# Antibody mutations against a Mucispirillum AraC family ligand binding domain-containing protein

Target sequence: MVLKFDLINPMEMDAPRDGKGKAFSFPYDILKGLDGKIKAFNHMRLEENSAIGYHQHIDDLEIYVITEGHGIYNDNGKEVEVTKNDVMLCNKGEHHGLASKNGKLDFIAVIIG

Starting antibody Fv, with each chain numbered sequentially: VH: EVQLQESGPSLVKPSQTLSLTCSVTGDYVSSDDSSWIRKFPGNKLEYMGYINFYGYKQYHPSLKSRISITRDTSKNQHYLQLSSVTTEDTATYYCANDGLAYWGEGTLVTVSA VL: DIVLTQSPATLSVTPGDSVSLSCRASQSVLYYLHWYQQKSHESPRLLIKYAFILASGIPSRFSGSGSGTDFTLSINSVETEDFGMYFCQQSYNPPSTFGGGTKLEIK

A model of the two together, with the target as the first chain:
Amino acid sequence: MVLKFDLINPMEMDAPRDGKGKAFSFPYDILKGLDGKIKAFNHMRLEENSAIGYHQHIDDLEIYVITEGHGIYNDNGKEVEVTKNDVMLCNKGEHHGLASKNGKLDFIAVIIG
Amino acid sequence: EVQLQESGPSLVKPSQTLSLTCSVTGDYVSSDDSSWIRKFPGNKLEYMGYINFYGYKQYHPSLKSRISITRDTSKNQHYLQLSSVTTEDTATYYCANDGLAYWGEGTLVTVSA
Amino acid sequence: DIVLTQSPATLSVTPGDSVSLSCRASQSVLYYLHWYQQKSHESPRLLIKYAFILASGIPSRFSGSGSGTDFTLSINSVETEDFGMYFCQQSYNPPSTFGGGTKLEIK
């Protein structure tokens, strides 16, 4: 099975997780619940000057994979610059956030729990 | 095990606001999508709207001016408010989580003078 | 809004029969079509998600097929616990919509 990105209806979000600016979610919804483990599998786009707010994962974990652009990842209070092909893990009990830097930021977000 | 329970009034007068609570156990509302569905007399189901874990809200267009779906992550609850009700809002109201994988028991709400 | 038309409206069968329930969409919903069962005095129960994926805890006698506009729920060897209402739902285009239901009843 191949899931075509261009067929996904996007969700436009203002200041996701009490962040700032604007973001789009492109959910691969058929993957939700896969093997009882995938809570979400989305392509994400942050517009310029936008961020997913700093938040905690309690009973799940989240992985980001940057596909295009530059960002600033908040890793449990430590800001780290990220770019294409970088992978971020927020494990159970940890906190993270992600902001675009100098333009749009595209990434894959997967929640496993 | 995920369990959902609706609570609120069973009788509401026309022009009032219907307010319902969904109490969730076995999952966290902060990490899931929270939905409201109603079933009219005659077995007609209507998807009223939802709030996702980013805080994005989507409402049925016919209800958009009267509906509010919110959540309180500290109480692990989500809420439905429907303003300016009429007798046509008489229905059984359900809350649901995880893309309608888990449903509450439903609560009958009658709108009558 | 996308209209989902379920047929037949009522289906009378004997336990052990195999049956197929139809759901037709007014325009393509790709594979974003889900099936629910609702027995008397109970809440709806998810059976099939995304046209063909069996929901957790659902017996293997249930299966789904189709894509685009034409969808089928199949029950192989109906059991007495299977009688009730069956609804399809699309989640491709907002607003999400339900079909009018098929009543599966004992002959």

All structures and outcomes here are computed predictions, untested by experiment.

## Step 1: heavy-chain Tyr54 to Asp

Changing heavy-chain Tyr54 to Asp, in CDR-H2, is predicted to diminish binding sharply against the starting design, our reference. The tyrosine lies against target Met13, Pro16 and Met44 and forms a backbone-to-backbone hydrogen bond with Arg17. The mutant cannot be placed reliably, probably because a short, charged side chain suits this nonpolar patch poorly.

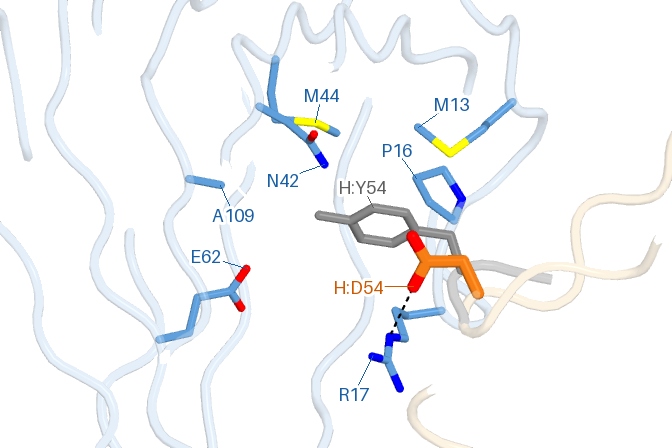
Heavy-chain Tyr54 to Asp, with the old side chain gray, the new one orange, and target residues including Met13, Pro16, Arg17 and Met44 blue. Dashes in these pictures mark polar contacts in a single prediction; the text counts only contacts that most of the models share.

## Step 2: heavy-chain Phe53 to Asp

With heavy-chain Phe53 to Asp, the design scores about level with the reference, which is kept. This CDR-H2 ring rests on target Arg17, Ala40 and Ile111. Aspartate gives up that packing but retains the backbone hydrogen bond to Arg17 and adds a salt bridge to it, so loss and gain may cancel.

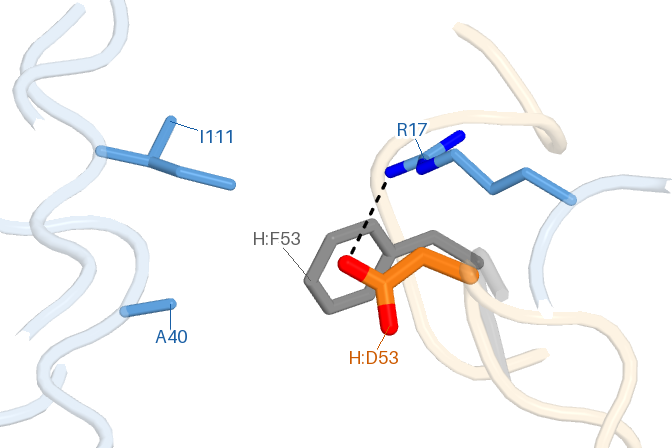
Heavy-chain Phe53 to Asp, with target Arg17, Ala40 and Ile111.

## Step 3: heavy-chain Tyr50 to His

Heavy-chain Tyr50 to His, also in CDR-H2, scores far below the reference. The tyrosine only grazes target Met11, yet histidine leaves the binding arrangement uncertain. So slight a contact does not explain the drop, though a smaller, more polar ring might fit its surroundings badly.

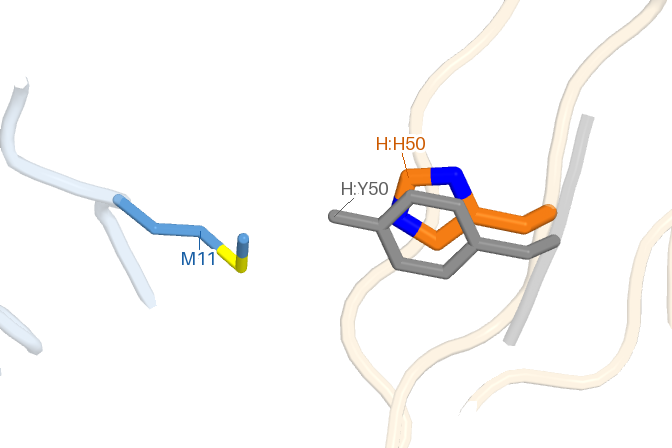
Heavy-chain Tyr50 to His, with target Met11.

## Step 4: light-chain Tyr92 to Ser

Mutating light-chain Tyr92 to Ser, in CDR-L3, is predicted to diminish binding greatly. Tyr92 hydrogen-bonds to the backbone of target Leu7, lies against Asn9 and bonds to Asn9 through its own backbone. No dependable complex emerges with serine, whose hydroxyl is presumably too close to the main chain to reach Leu7.

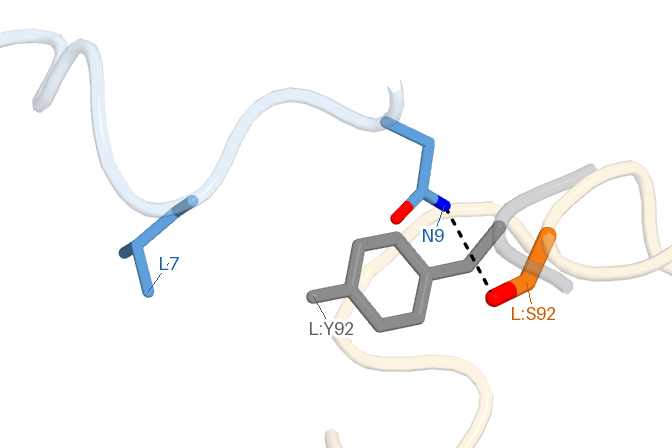
Light-chain Tyr92 to Ser, with target Leu7 and Asn9.

## Step 5: heavy-chain Tyr56 to Leu

The heavy-chain Tyr56 to Leu mutant scores below the reference. This CDR-H2 tyrosine spreads across target Met11, Glu12 and Met13, and the mutant has no trustworthy placement. Leucine is hydrophobic, but may lack the flat breadth needed to cover the strand.

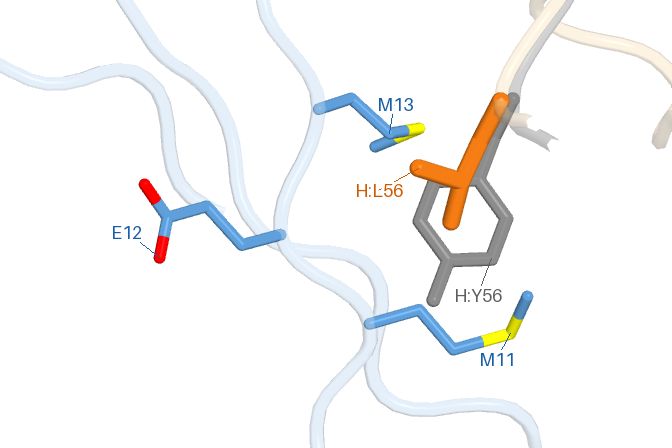
Heavy-chain Tyr56 to Leu, with target Met11, Glu12 and Met13.

## Step 6: heavy-chain Tyr54 to Trp

Heavy-chain Tyr54 to Trp is predicted to diminish binding. Tryptophan keeps the packing on target Met13, Pro16 and Met44 and extends it to Arg17 and Ile52. However, the backbone hydrogen bonds from heavy-chain positions 30, 53 and 54 to target Arg17 disappear, as does the salt bridge from heavy-chain Asp33 to target Lys32. The larger ring seems to gain surface by pushing the loops out of alignment.

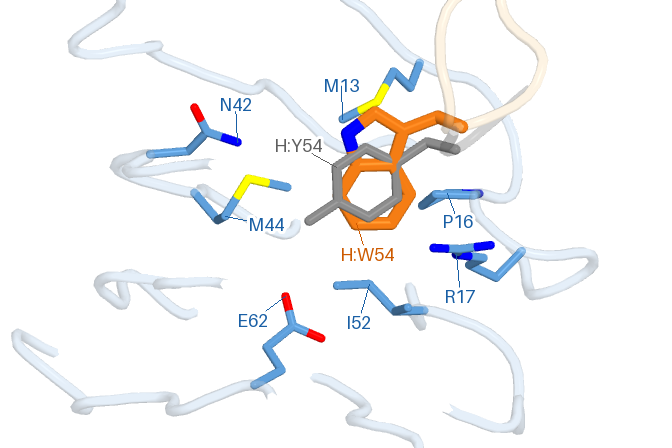
Heavy-chain Tyr54 to Trp, with target residues including Met13, Pro16, Arg17, Met44 and Ile52.

## Step 7: heavy-chain Ser30 to Gly and Asn52 to Gly

Together, heavy-chain Ser30 to Gly and Asn52 to Gly score far below the reference. Ser30, in CDR-H1, makes a backbone hydrogen bond to target Arg17, while Asn52, in CDR-H2, brushes target Met11 and Met13. The mutant's position is unresolved. Glycines could loosen both loops, but neither mutation can be blamed individually.

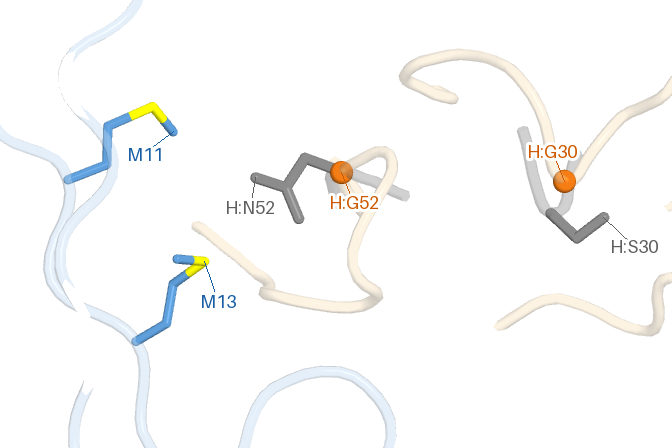
Heavy-chain Ser30 to Gly and Asn52 to Gly, with target Met11 and Met13.

## Step 8: heavy-chain Tyr56 to Ile and light-chain Tyr50 to Arg

Pairing heavy-chain Tyr56 to Ile with light-chain Tyr50 to Arg is predicted to diminish binding severely. The first removes the ring covering target Met11 to Met13. The second, in CDR-L2, removes a ring that sits on target Asp29 and Ile30 and hydrogen-bonds to the Asp29 backbone. No convincing complex results, and either loss could be responsible.

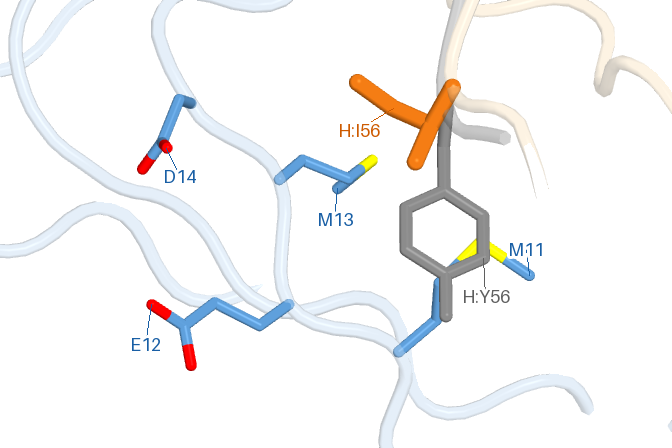
Heavy-chain Tyr56 to Ile, with target Met11, Glu12, Met13 and Asp14.

## Step 9: heavy-chain Tyr28 to Asp

Heavy-chain Tyr28 to Asp, in CDR-H1, scores below the reference. The tyrosine leans on target Ile58 and Asp59, whereas the mutant cannot be positioned with confidence. Aspartate likely sacrifices that packing and adds repulsion, since heavy-chain Asp27 is already close to target Asp59.

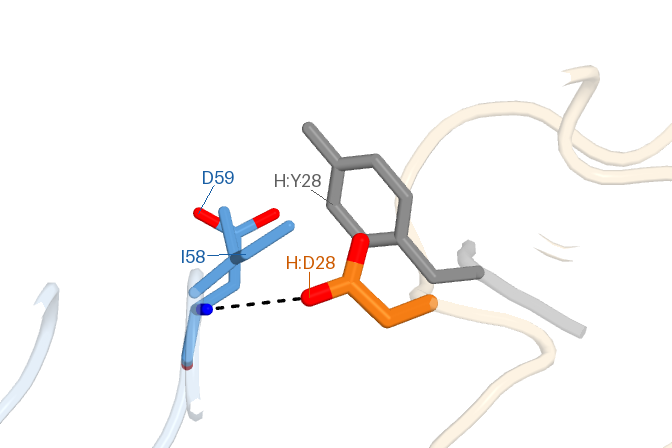
Heavy-chain Tyr28 to Asp, with target Ile58 and Asp59.

## Step 10: heavy-chain Tyr50 to Phe

Heavy-chain Tyr50 to Phe is predicted to boost binding, and this design becomes the reference. Either ring makes only glancing contact with target Met11, and light-chain Phe52 loses its packing on target Ile30, so the contacts do not explain the gain. Taken with the histidine result, it suggests a preference for a nonpolar ring.

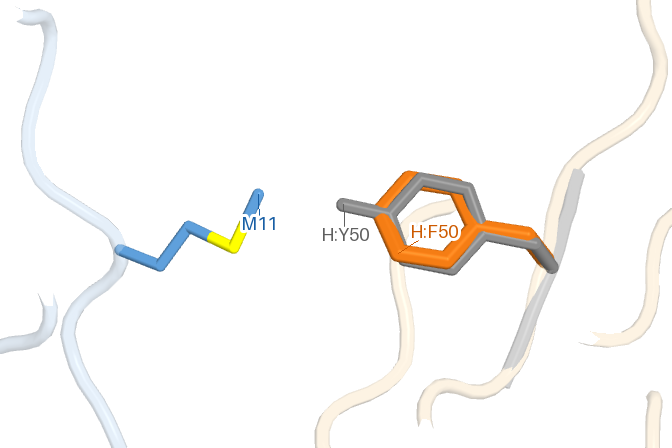
Heavy-chain Tyr50 to Phe, with target Met11.

## Step 11: heavy-chain Ser31 to Lys and light-chain Tyr92 to Lys

Combining heavy-chain Ser31 to Lys with light-chain Tyr92 to Lys puts the score far below the new reference. Ser31, in CDR-H1, sits at the fringe of target Lys39, Asp59 and Asp60, while Tyr92 engages target Leu7 and Asn9. The mutant yields no reliable arrangement. Crowding near Lys39 or weaker bonding to Leu7 could contribute, but the effects cannot be separated.

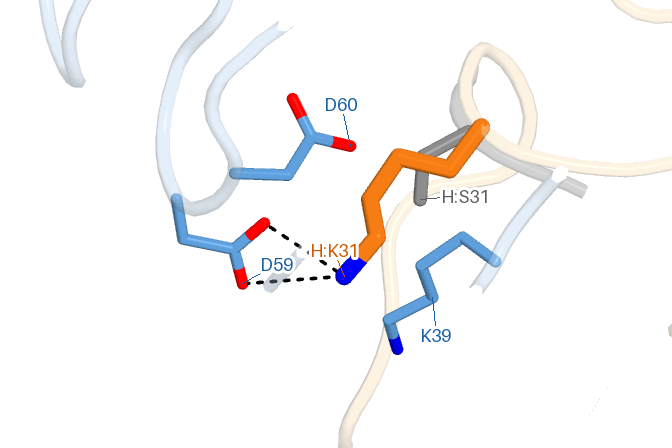
Heavy-chain Ser31 to Lys, with target Lys39, Asp59 and Asp60.

## Step 12: heavy-chain Tyr56 to Asp

Changing heavy-chain Tyr56 to Asp is predicted to diminish binding. Aspartate still touches target Met13 and gains a hydrogen bond to the Asp14 backbone, but lets go of Met11 and Glu12. Heavy-chain Phe50 and Asn52 settle against target Met11, apparently without making up the loss. As with leucine, the broad ring seems hard to replace.

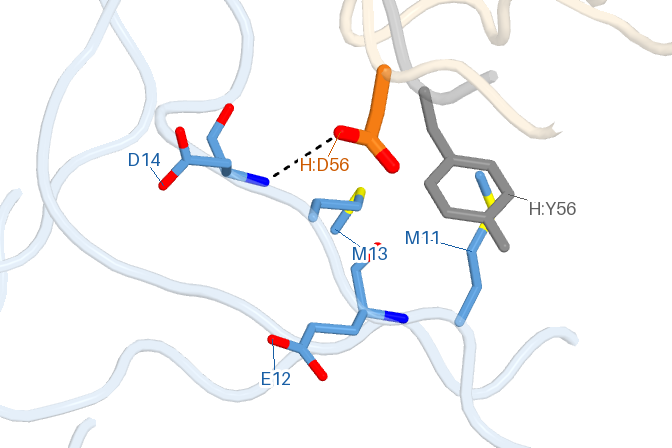
Heavy-chain Tyr56 to Asp, with target Met11, Glu12, Met13 and Asp14.

## Step 13: light-chain Tyr92 to Ala

Light-chain Tyr92 to Ala scores below the reference. The backbone hydrogen bond to target Asn9 survives, and heavy-chain Phe50 closes onto target Met11, but the packing on Asn9 and the bond to the Leu7 backbone are gone. Like serine, alanine appears too short.

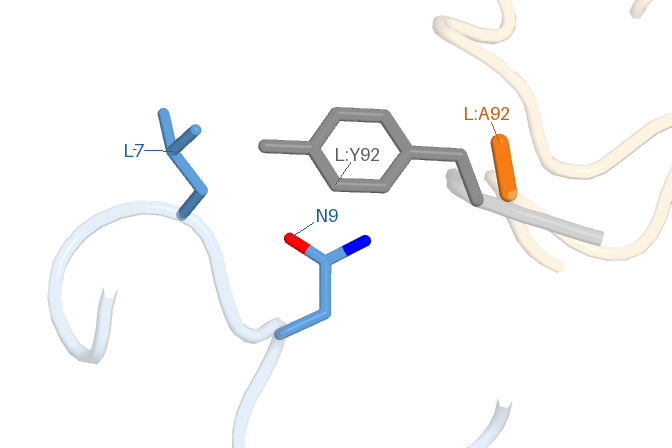
Light-chain Tyr92 to Ala, with target Leu7 and Asn9.

## Step 14: light-chain Leu30 to Pro

In CDR-L1, light-chain Leu30 to Pro is predicted to diminish binding. Both residues rest on target Leu7, and the mutant even adds packing of heavy-chain Phe50 on target Met11 and heavy-chain Tyr54 on target Arg17. These contacts leave the decline unexplained, although proline's constrained backbone may strain the loop.

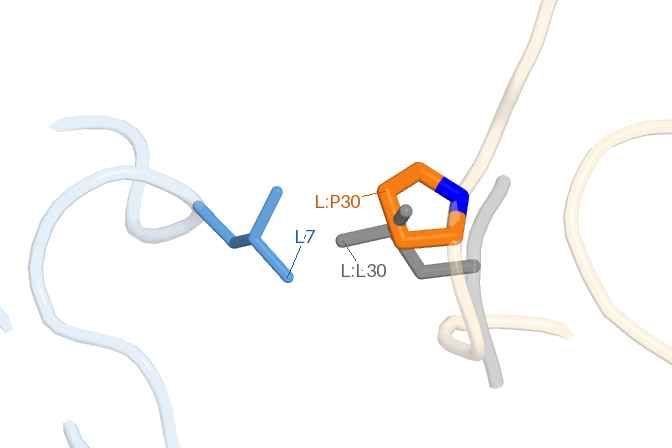
Light-chain Leu30 to Pro, with target Leu7.

## Step 15: heavy-chain Ser30 to Trp

With heavy-chain Ser30 to Trp, the design scores below the reference. Serine now only skims target Arg17, and tryptophan skims Lys39 and Asp60 instead. Heavy-chain Asp32 and light-chain Phe52 gain packing on target Lys32 and Ile30, respectively, and heavy-chain Asp27 moves away from target Asp59, but heavy-chain Phe53 leaves target Ala40. The bulky ring may shift the interface without finding a good seat itself.

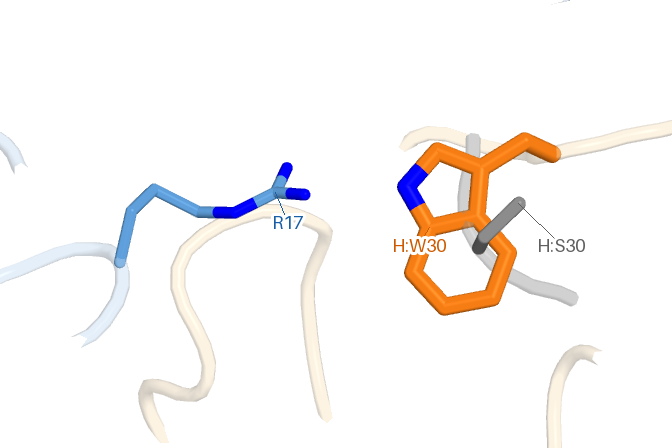
Heavy-chain Ser30 to Trp, with target Arg17.

## Step 16: heavy-chain Phe53 to Leu

Heavy-chain Phe53 to Leu scores above the reference and replaces it, carrying heavy-chain Phe50 forward. Leucine keeps the backbone hydrogen bond to target Arg17 but drops the packing on Ala40 and Ile111. Meanwhile, heavy-chain Tyr54 gains a hydrogen bond to target Asn42, and Phe50 presses on target Met11. Aspartate was tolerated too, so the ring appears dispensable, and leucine may let its neighbors seat better.

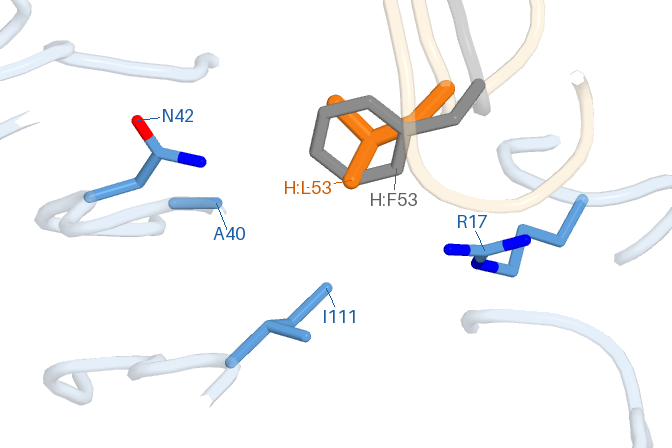
Heavy-chain Phe53 to Leu, with target Arg17, Ala40, Asn42 and Ile111.

## Step 17: heavy-chain Val29 to Ile and light-chain Tyr92 to Arg

Heavy-chain Val29 to Ile together with light-chain Tyr92 to Arg is predicted to boost binding, giving a new reference. Position 29, in CDR-H1, has no lasting target contact with either residue. Arginine preserves tyrosine's hydrogen bonds to target Leu7 and Asn9, plausibly because its long side chain ends in a broad hydrogen-bond donor. Heavy-chain Ser31 and Tyr54 gain packing on target Ile111 and Ser25, respectively, while light-chain Leu30 leaves target Leu7. Neither mutation was tried alone, so the gain belongs to the pair.

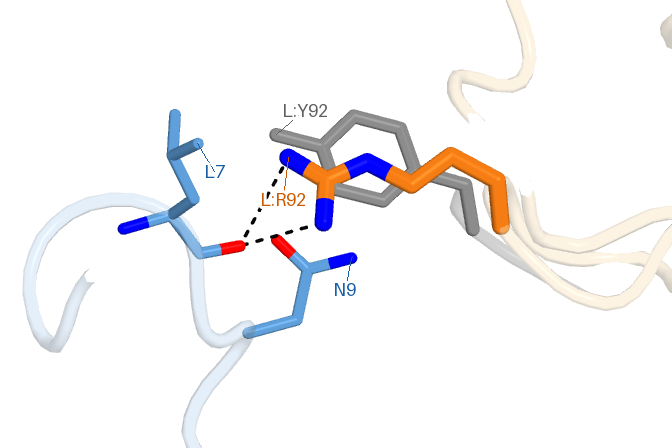
Light-chain Tyr92 to Arg, with target Leu7 and Asn9.

## The resulting design

The best design carries heavy-chain Val29 to Ile, Tyr50 to Phe and Phe53 to Leu, plus light-chain Tyr92 to Arg. It scores far above the start, and its interface is predicted with confidence.

Final sequence: VH: EVQLQESGPSLVKPSQTLSLTCSVTGDYISSDDSSWIRKFPGNKLEYMGFINLYGYKQYHPSLKSRISITRDTSKNQHYLQLSSVTTEDTATYYCANDGLAYWGEGTLVTVSA VL: DIVLTQSPATLSVTPGDSVSLSCRASQSVLYYLHWYQQKSHESPRLLIKYAFILASGIPSRFSGSGSGTDFTLSINSVETEDFGMYFCQQSRNPPSTFGGGTKLEIK

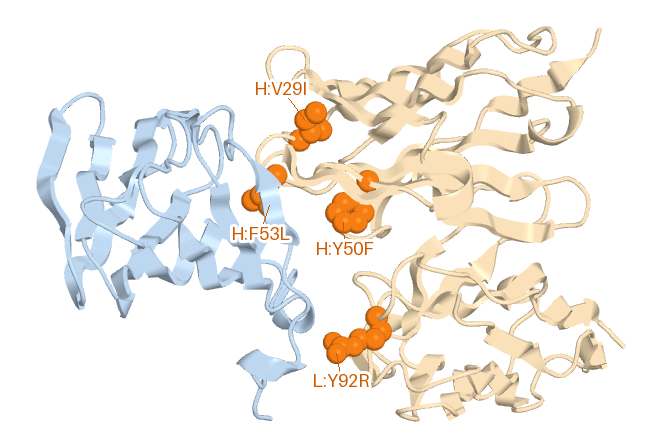
The whole final complex, with the target pale blue, the antibody pale orange and side chains that differ from the start as orange spheres.

## What this target wants from a binder

The predictions favor an interface centered on CDR-H2. Heavy-chain Tyr54 fills the patch around target Met13, Pro16 and Met44 and hydrogen-bonds to Arg17 and Asn42, while heavy-chain Tyr56 covers target Met11 to Met13. Beside them, a nonpolar ring is favored at heavy-chain position 50, and leucine at 53, where the backbone bonds to target Arg17. In CDR-H1, the predictions favor Tyr28 against target Ile58 and Asp59, and serine over tryptophan at position 30.

Light-chain position 92 appears to need a long hydrogen-bonding side chain that reaches the target Leu7 backbone: tyrosine, or arginine as tested alongside heavy-chain Ile29. Light-chain Tyr31, Tyr50 and Ile53 gather around target Ile30, though their individual contributions are untested.

The predictions disfavor aspartate at heavy-chain 28, 54 and 56, tryptophan at 54, leucine at 56 and histidine at 50, as well as proline at light-chain 30 and small residues at light-chain 92. Overall, they favor side chains that fit while preserving the backbone hydrogen bonds over those that simply touch more of the target.